The target is an AAC(3) family N-acetyltransferase from Halobacteria.

Target sequence: MTDGPGPVHELKRWGTIARRVYTRRLRERVRDCSASPFPFSEFRSILDDYDDDVIFVHVGLSDVSAAFGDDSYDRVCSELRRQFDSVLVPGFTPSFRSSGVYHKRYSRPQVGLFPVLFMDDADYRTDDPLHSIQVAGDYRFDGCDHHDTFGEDGCYARLDDDNVLIANIGTDRLVSTQFHYVSVRADPPYQASSSHAGEIYYDDERHGGVEQRNDTFTSTYTWNRWKLERRLADEGVLDRRDRHGLKLSLFRARDMRTALEPAIERDPYYMVA

Starting binder sequence: MKEFFTEEELLQILSVHFGGGSKELYREFLKNISDEDLAFYFKYVDEIEDEEEYDEALEFFKEEFLRR

This is the structural model for those sequences.
């Protein structure tokens, strides 16, 4: 048994967490419920303006369902697959840190409703047992080091190299796993390397041992999503359709990094709050 | 959210999101939570993308929604 952080530290940590949750809850409660989001035909029209082959999506299914109705998952997923050759969706499984088990077919994403449903539509999932990427279509991560999540040869580096289109569909805040790649690349004072050992199970119960390298916050930091969103907009790299009840934000991975790097060089804590 | 999933599906999703626990615990959660709070919970979770925010969400929502 080791002594952890002191009682004052834990109280401050809980206070920070509670403040973040209640602030978001207050914003949700004051939302004007009479406003209408844009219709599905406008959503389709926005996607039709993009000729990219690949899209990586973060979907807030709660707001999407409120906007588009009962079939909203199928409608959004079908529209993405109609417009883009490959649709990429997170497969985040943080329980690997304690369980040591990742099964590419059976380990459900632990974050987001859309990723859980997308498992039935995906053709491929990467070998990263924490931050896997689910793929519907032919996009692949051959040659990447899947076991160094945010490393220069990792899967998220491939998204940067290809300047992959990233979309937030129905989230209140700008959400992107790609923020971690940008941050780690800058060797930040608020993240540290960690390693997690375990087993990966492939189809047909084959498995292999893994040591997953990752980078995590050293304290109760979080992305300063409002500041990051404003920076991307100011640099002209963010397409934002901000309707009450449904927000759509699009940007490309490398464009995002190049917009942020000058600010990070001036302030190593720029990305966090 | 209840309109998209059966009770059994919601129980399984919640077990996955909270990292385990009994179906009886989550059935009680679903029974006692308002529709508004359930929608907020899923909206909050839909925007998590890192280990620290996941851990914070688990800590907070277990304390606030699973306490009796």
């Amino acid at each position: 048994m080791t002594d952890g952080p002191g009682p004052v530290h834990e109280l401050k940590r809980w206070g920070t967490i509670a403040r973040r949750v209640y602030t978001r809850r207050l914003r949700e409660r004051v939302r004007d419920c009479s406003a209408s989001p844009f219709p599905f035909s406008e959503f389709r029209s926005i996607l039709d303006d993009y000729d990219d082959d690949v899209i990586f999506v973060h979907v807030g299914l709660s707001d999407v369902s409120a906007a588009f109705g009962d079939d909203s998952y199928d409608r959004v997923c079908s529209e993405l697959r109609r417009q883009f050759d490959s649709v990429l969706v997170p497969g985040f499984t943080p329980s690997f840190r304690s369980s040591g088990v990742y099964h590419k077919r059976y380990s459900r994403p632990q974050v987001g409703l859309f990723p859980v449903l997308f498992m039935d539509d995906a053709d491929y999932r990467t070998d990263d047992p924490l931050h896997s990427i689910q793929v519907a279509g032919d996009y692949r991560f051959d040659g990447c080091d899947h076991h160094d999540t945010f490393g220069e040869d990792g899967c998220y580096a491939r998204l940067d190299d290809d300047n992959v289109l990233i979309a937030n569909i129905g989230t209140d805040r700008l959400v992107s796993t790609q923020f971690h790649y940008v941050s780690v690349r800058a060797d930040p004072p608020y993240q540290a390397s960690s390693s997690h050992a375990g087993e990966i199970y492939y189809d047909d119960e084959r498995h292999g041992g893994v040591e997953q390298r990752n980078d995590t916050f050293t304290s109760t930091y979080t992305w300063n999503r409002w500041k990051l969103e404003r920076r991307l907009a100011d640099e002209g790299v963010l397409d934002r359709r901000d309707r009450h009840g449904l927000k759509l934000s699009l940007f490309r991975a490398r464009d995002m990094r190049t917009a942020l790097e000058p600010a990070i060089e001036r302030d190593p804590y720029y990305m966090v709050a | 959210m209840k309109e998209f999933f059966t009770e059994e599906e919601l129980l399984q999703i919640l077990s996955v999101h909270f990292g385990g626990g009994s179906k009886e615990l989550y059935r009680e959660f679903l029974k006692n939570i308002s529709d508004e709070d359930l929608a907020f919970y899923f909206k909050y979770v839909d925007e998590i993308e890192d280990e620290e925010e996941y851990d914070e969400a688990l800590e907070f929502f277990k304390e606030e929604f699973l306490r009796r």

All structures and binding effects described here are computational predictions, with no experimental measurements behind them.

## Candidate 1

The modelled interface after Phe4Asn/Glu47Phe/Glu51Pro/Tyr54Phe is plausibly far less stable. No reliable pose emerges, so only the old contacts offer clues. Binder Glu47, in helix 3, formed salt bridges with target Arg24 and Arg173, which phenylalanine cannot do. Proline may also disturb helix 4, but no single cause can be isolated.

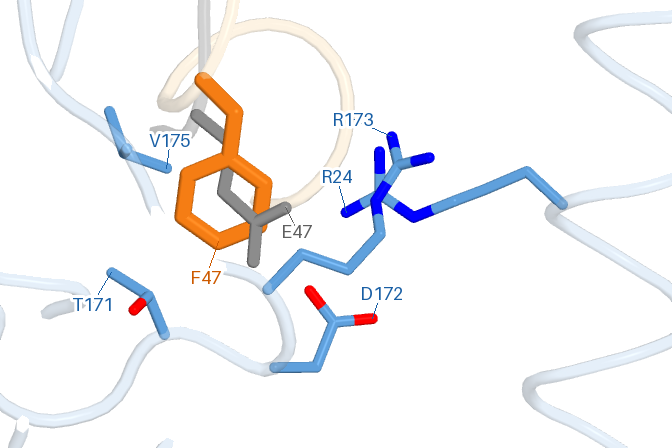
Glu47Phe near target Arg24, Asp172 and Arg173, with the old side chain gray, the new one orange and target residues blue. Only one of the repeated predictions is pictured each time, with dashes for its possible hydrogen bonds; some don't hold up in repeat predictions, and the text doesn't count them.

## Candidate 2

The Glu49Asp/Glu51Met variant, built from the starting design, is predicted to be the stronger binder. In the loop before helix 4, Asp49 keeps the salt bridge to target Arg225 and trades hydrogen bonds with His180 and Trp223 for one to the Ser176 backbone. Binder Met51 gives up hydrogen bonds and packs against target Pro94, Arg97, Leu130 and His131, a partly nonpolar patch that may suit it. Both substitutions are carried forward.

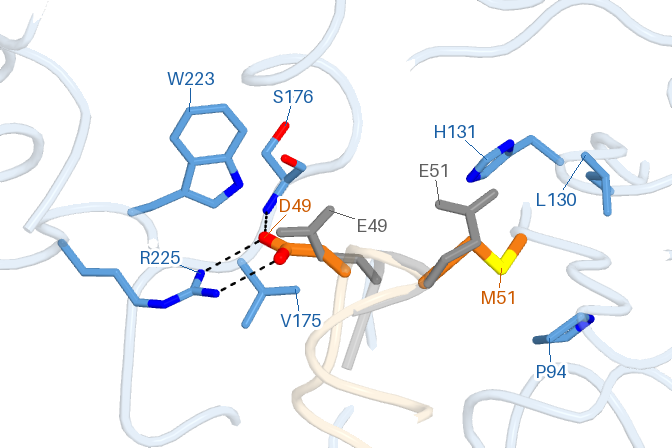
Glu49Asp and Glu51Met with target Pro94, Leu130, His131, Ser176 and Arg225.

## Candidate 3

Judged against the running best, the computed effect of His17Tyr/Tyr44Glu/Glu47Ala/Glu53Asp on binding is a large reduction. Binder Tyr17 preserves the contacts with target Gln110, and Glu44 and Asp53 both find arginine partners. However, position 44 stops packing on target Val21, and Ala47 loses the hydrogen bond to the Asp172 backbone. These losses may outweigh the new charge pairs.

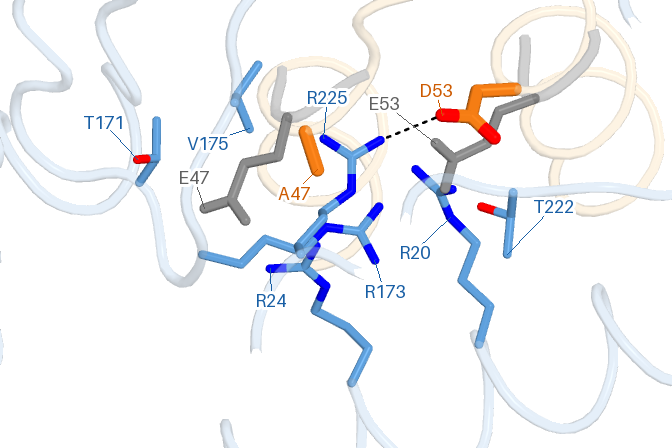
Glu47Ala and Glu53Asp with target Arg20, Arg24, Arg173 and Arg225.

## Candidate 4

On this prediction, Glu3Met/Asp37Asn/Phe40Ala/Phe60Leu would make binding much weaker. Binder Ala40 largely vacates the surface formed by target Val21, Arg24 and Arg25, while Asn37 loses the salt bridge to Arg25. In binder helix 4, Leu60 still reaches target Trp14 and Ile17 but no longer Ala18, Val21 or Tyr22. Reduced coverage of this target helix is a likely cost.

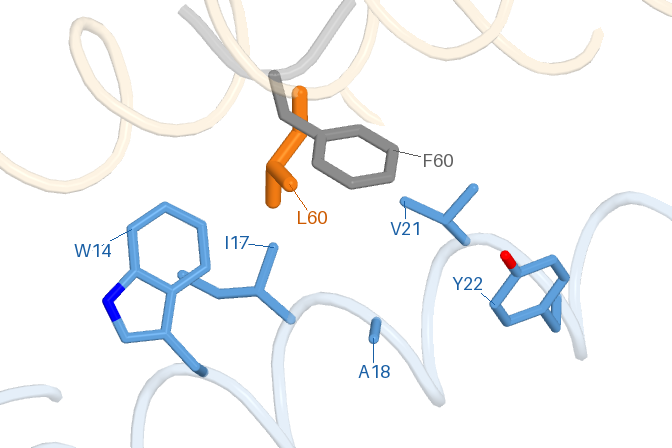
Phe60Leu with target Trp14, Ile17, Ala18, Val21 and Tyr22.

## Candidate 5

The predicted effect of Gln12Lys/Asp55Glu on binding is positive. In binder helix 1, Lys12 replaces a hydrogen bond to target Arg108 with a salt bridge to Asp120, although it lies near the like charge of Arg108. The longer binder Glu55 keeps its salt bridge to target Arg97 and adds packing on Pro94. Either change could help, and both join the running best.

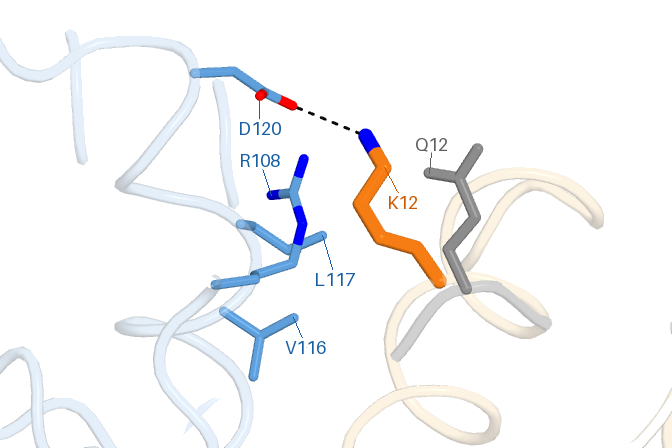
Gln12Lys near target Arg108 and Asp120, with the old binder laid onto the new pose.

## Candidate 6

After Glu9Ser/Phe42Gln/Asp49Pro/Glu56Pro, the modelled interface is plausibly much less stable. The variant cannot be placed with confidence. Binder Phe42 had packed on target Leu113, and Asp49 had engaged Ser176, His180 and Arg225. Proline offers neither charge nor a backbone hydrogen-bond donor, and at position 56 it may distort helix 4.

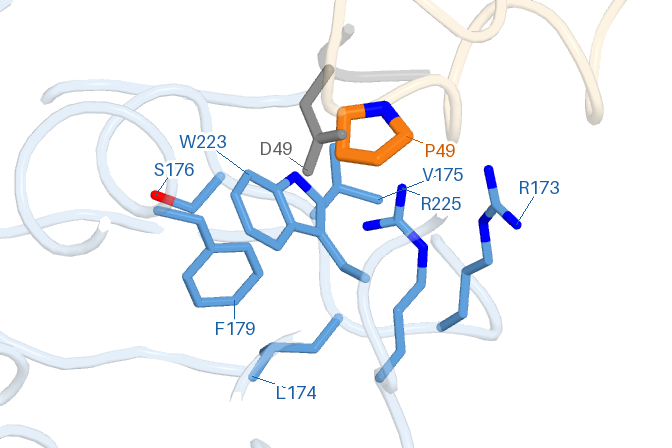
Asp49Pro near target Val175, Ser176 and Arg225, with the variant laid onto the earlier design's pose.

## Candidate 7

Built from the running best, Val16Ala/Glu47Asn/Tyr54Phe/Glu64Lys is expected to bind more strongly. Binder Asn47 gives up the salt bridge to target Arg24 but hydrogen-bonds to both the side chain and backbone of Asp172, probably relieving repulsion between two acids. Binder Ala16 retains packing on target Arg108 and Val116, and Phe54 on Gln110 and Val111. Binder Lys64 loses the hydrogen bond to target Tyr22 and makes no lasting contact. All four are retained, with their separate contributions unresolved.

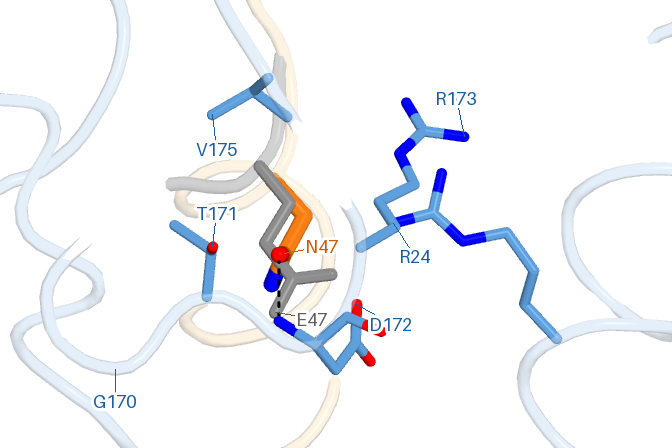
Glu47Asn with target Arg24, Thr171, Asp172 and Arg173.

## Candidate 8

Relative to the running best, Glu36Asp/Asp46Pro brings a large reduction in predicted binding. Binder residue 36 switches its salt bridge from target Arg29 to Arg25. Binder Asp46 had accepted hydrogen bonds from the backbone of target Leu61, Ser62 and Leu113, whereas Pro46 contacts only Leu113. Losing this network, perhaps with strain in helix 3, is the likelier explanation.

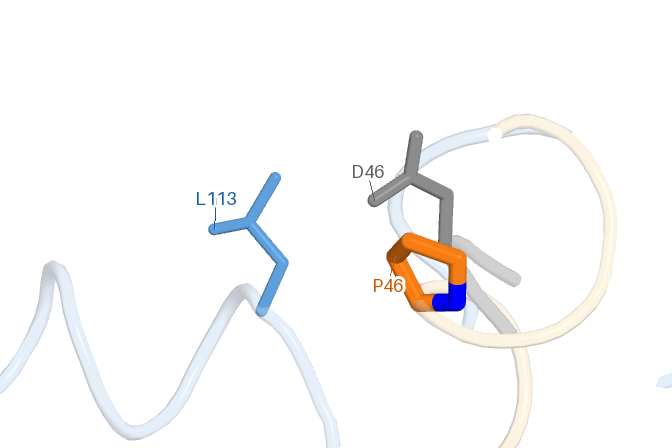
Asp46Pro beside target Leu113, with the old binder laid onto the new pose.

## Candidate 9

By this calculation, Ala16Phe/Val45Trp would weaken binding considerably. Binder Phe16 packs on target Gln110 instead of Arg108 and Val116. Binder Trp45 replaces a marginal contact with a backbone hydrogen bond to target Gly112, but gains no packing. Contacts also shift at the binder's N-terminus, suggesting that the added bulk alters the fit.

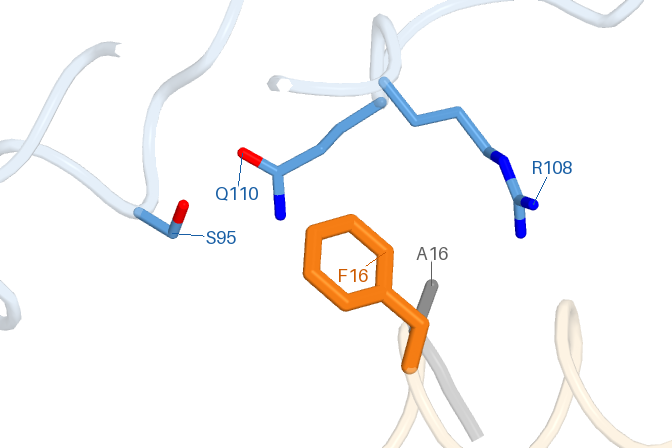
Ala16Phe near target Ser95, Arg108 and Gln110, with the old binder laid onto the new pose.

## Candidate 10

The computed effect of Tyr44Gln/Asn47Ser/Asp49Phe/Phe60Ile on binding is negative. Binder Ser47 loses the hydrogen bonds to target Asp172, and Phe49 exchanges its polar contacts for packing on His58 and Pro115, while keeping Val175. Binder Gln44 turns toward target Arg27, and Ile60 leaves the Trp14 patch for Arg24. The binder appears to shift, and its new contacts seem not to compensate.

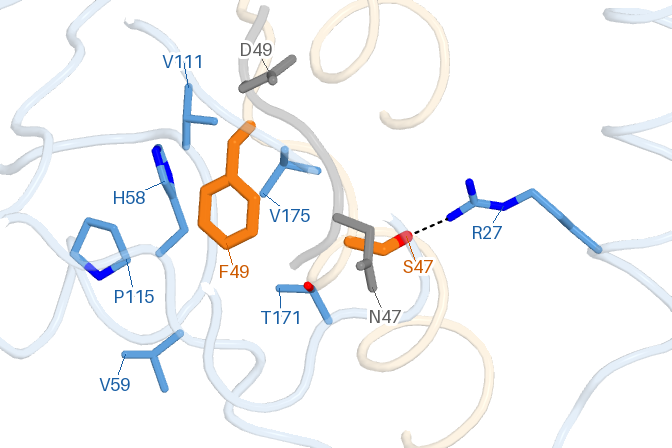
Asp49Phe and Asn47Ser with target Arg27, His58, Pro115 and Val175.

## Candidate 11

The predicted interface after Lys12Asp/Tyr44Gln/Phe54Leu/Glu55Phe is plausibly far less stable. Binder Asp12 pairs with target Arg108 but forfeits Asp120, and Phe55 keeps Pro94 without the salt bridge to Arg97. Binder Gln44 and Leu54 only graze the target, so the loss of aromatic packing may add to the cost.

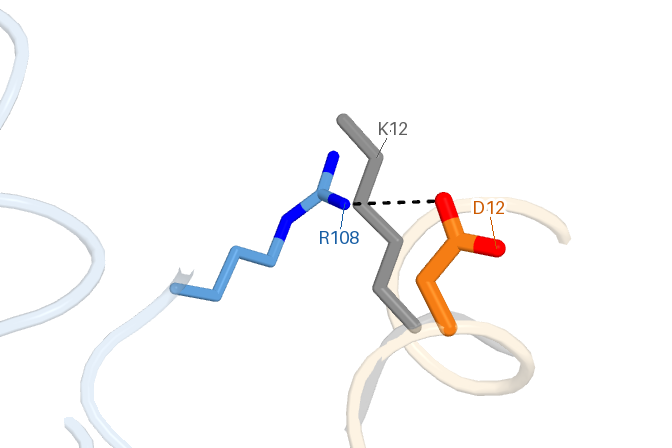
Lys12Asp beside target Arg108, with the old binder laid onto the new pose.

## Candidate 12

The Glu9Leu/Phe40Ser/Tyr44Asn/Asp46Ile variant of the running best is modelled as a much weaker binder. Its pose is uncertain, so new contacts cannot be read. Binder helix 3 loses both rings that covered target Val21 and Arg24, and the isoleucine side chain cannot accept the hydrogen bonds that Asp46 did.

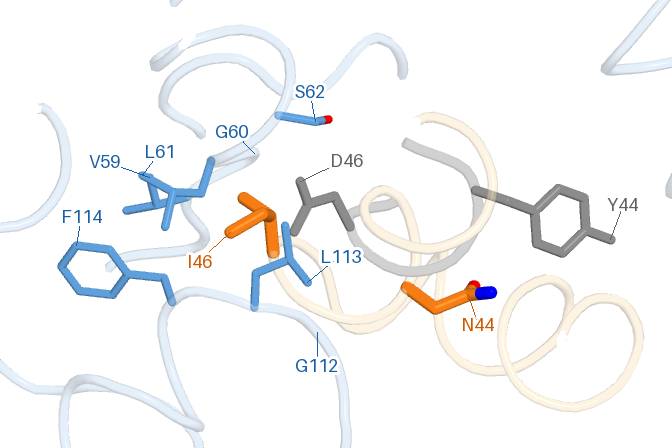
Asp46Ile and Tyr44Asn with target Gly60, Leu61, Ser62 and Leu113, the variant laid onto the earlier design's pose.

## Candidate 13

Against the running best, the predicted effect of Glu53Gln/Phe60Trp is roughly neutral. Binder Gln53 trades salt bridges with target Arg24, Arg173 and Arg225 for a hydrogen bond to the Tyr221 backbone. Binder Trp60 still covers target Trp14, Ala18 and Val21. The charge at 53 may be dispensable, or the substitutions may offset each other. Neither is carried forward.

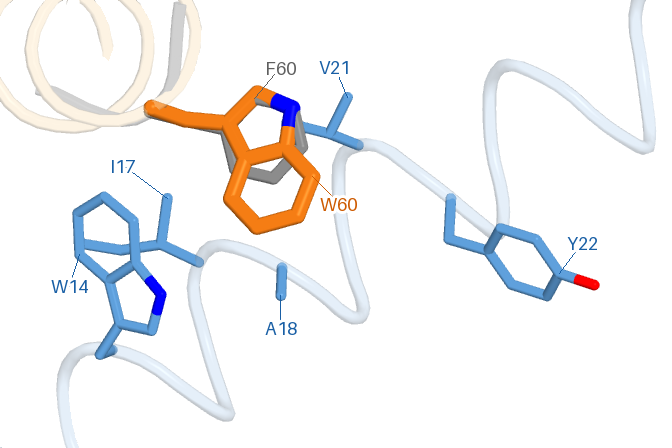
Phe60Trp with target Trp14, Ile17, Ala18, Val21 and Tyr22.

## Candidate 14

On this prediction, Phe5Gln/Phe40Arg/Asp46Ser/Glu55Met would make binding far weaker. No dependable pose is obtained. Binder Arg40 would bring positive charge to where phenylalanine lay against target Arg24 and Arg25, and Ser46 is probably a poor replacement for a carboxylate facing backbone amides. Binder Met55 also cannot form a salt bridge with target Arg97.

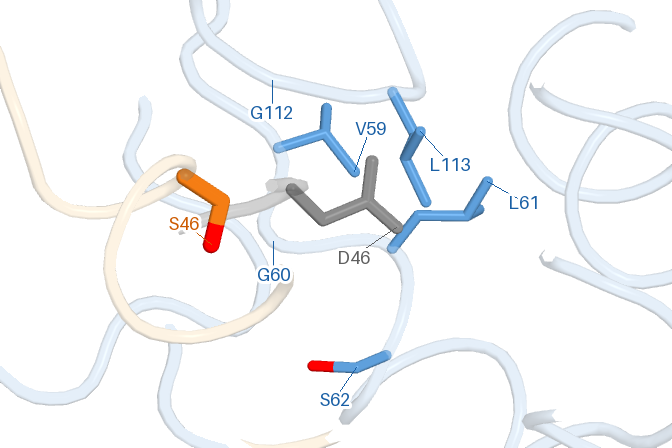
Asp46Ser with target Gly60, Leu61, Ser62 and Leu113.

## Candidate 15

The expected effect of Phe5Trp/Phe40His on binding is negative. In the binder's N-terminal loop, Trp5 keeps target Leu61 and adds Leu113. Binder His40 leaves target Val21, Arg24 and Arg25 for Glu28, and the neighboring Glu36 and Asp37 lose their salt bridges. The more polar ring is thus the likelier liability.

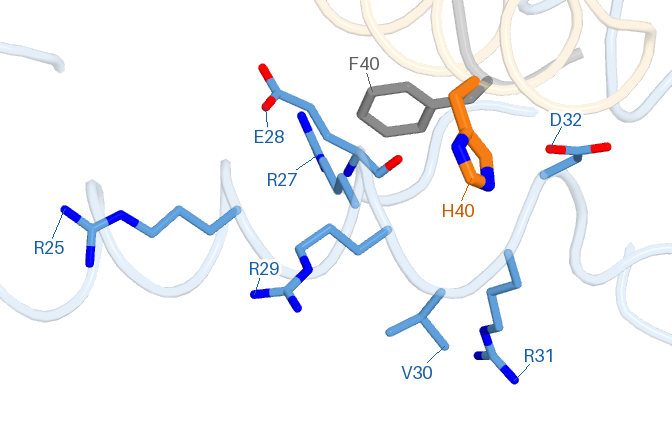
Phe40His with target Arg25, Arg27, Glu28 and Arg31.

## What the target favors

The best design is candidate 7, which carries Gln12Lys/Val16Ala/Glu47Asn/Glu49Asp/Glu51Met/Tyr54Phe/Asp55Glu/Glu64Lys. It has a confidently modelled interface and is predicted to bind far better than the starting design.

Final binder sequence: MKEFFTEEELLKILSAHFGGGSKELYREFLKNISDEDLAFYFKYVDNIDDMEEFEEALEFFKEKFLRR

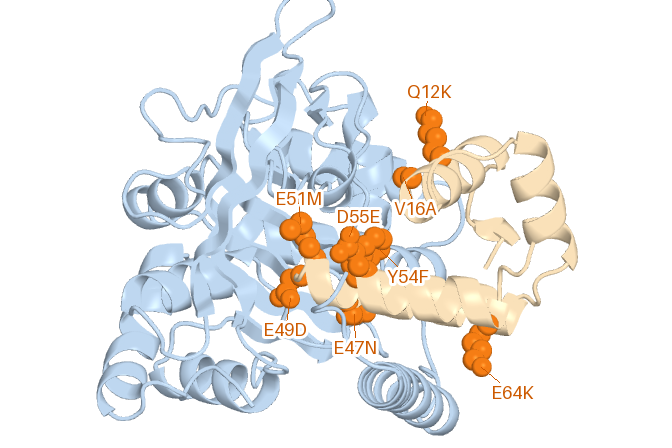
The final complex, with the target pale blue, the binder pale orange and side chains that differ from the start as orange spheres.

Because substitutions were always combined, preferences at single positions remain inferences. The predictions favor aromatic coverage of the target helix bearing Trp14, Val21 and Arg24, supplied by binder Phe40, Tyr44 and phenylalanine or possibly tryptophan at 60. They also favor precisely placed polar groups on the binder: Asp46 against the backbone of target Leu61, Ser62 and Leu113, Asn47 beside Asp172, and Asp49 near Ser176 and Arg225.

Elsewhere, the favored binder has Met51 against target Pro94 and Leu130, Phe54 against Val111, Lys12 paired with Asp120, and acids at 36, 37 and 55 facing target arginines. The predictions argue against shrinking the aromatic residues or making them more polar, replacing Asp46, adding bulk at 16 and 45 together, and introducing proline in or between helices 3 and 4.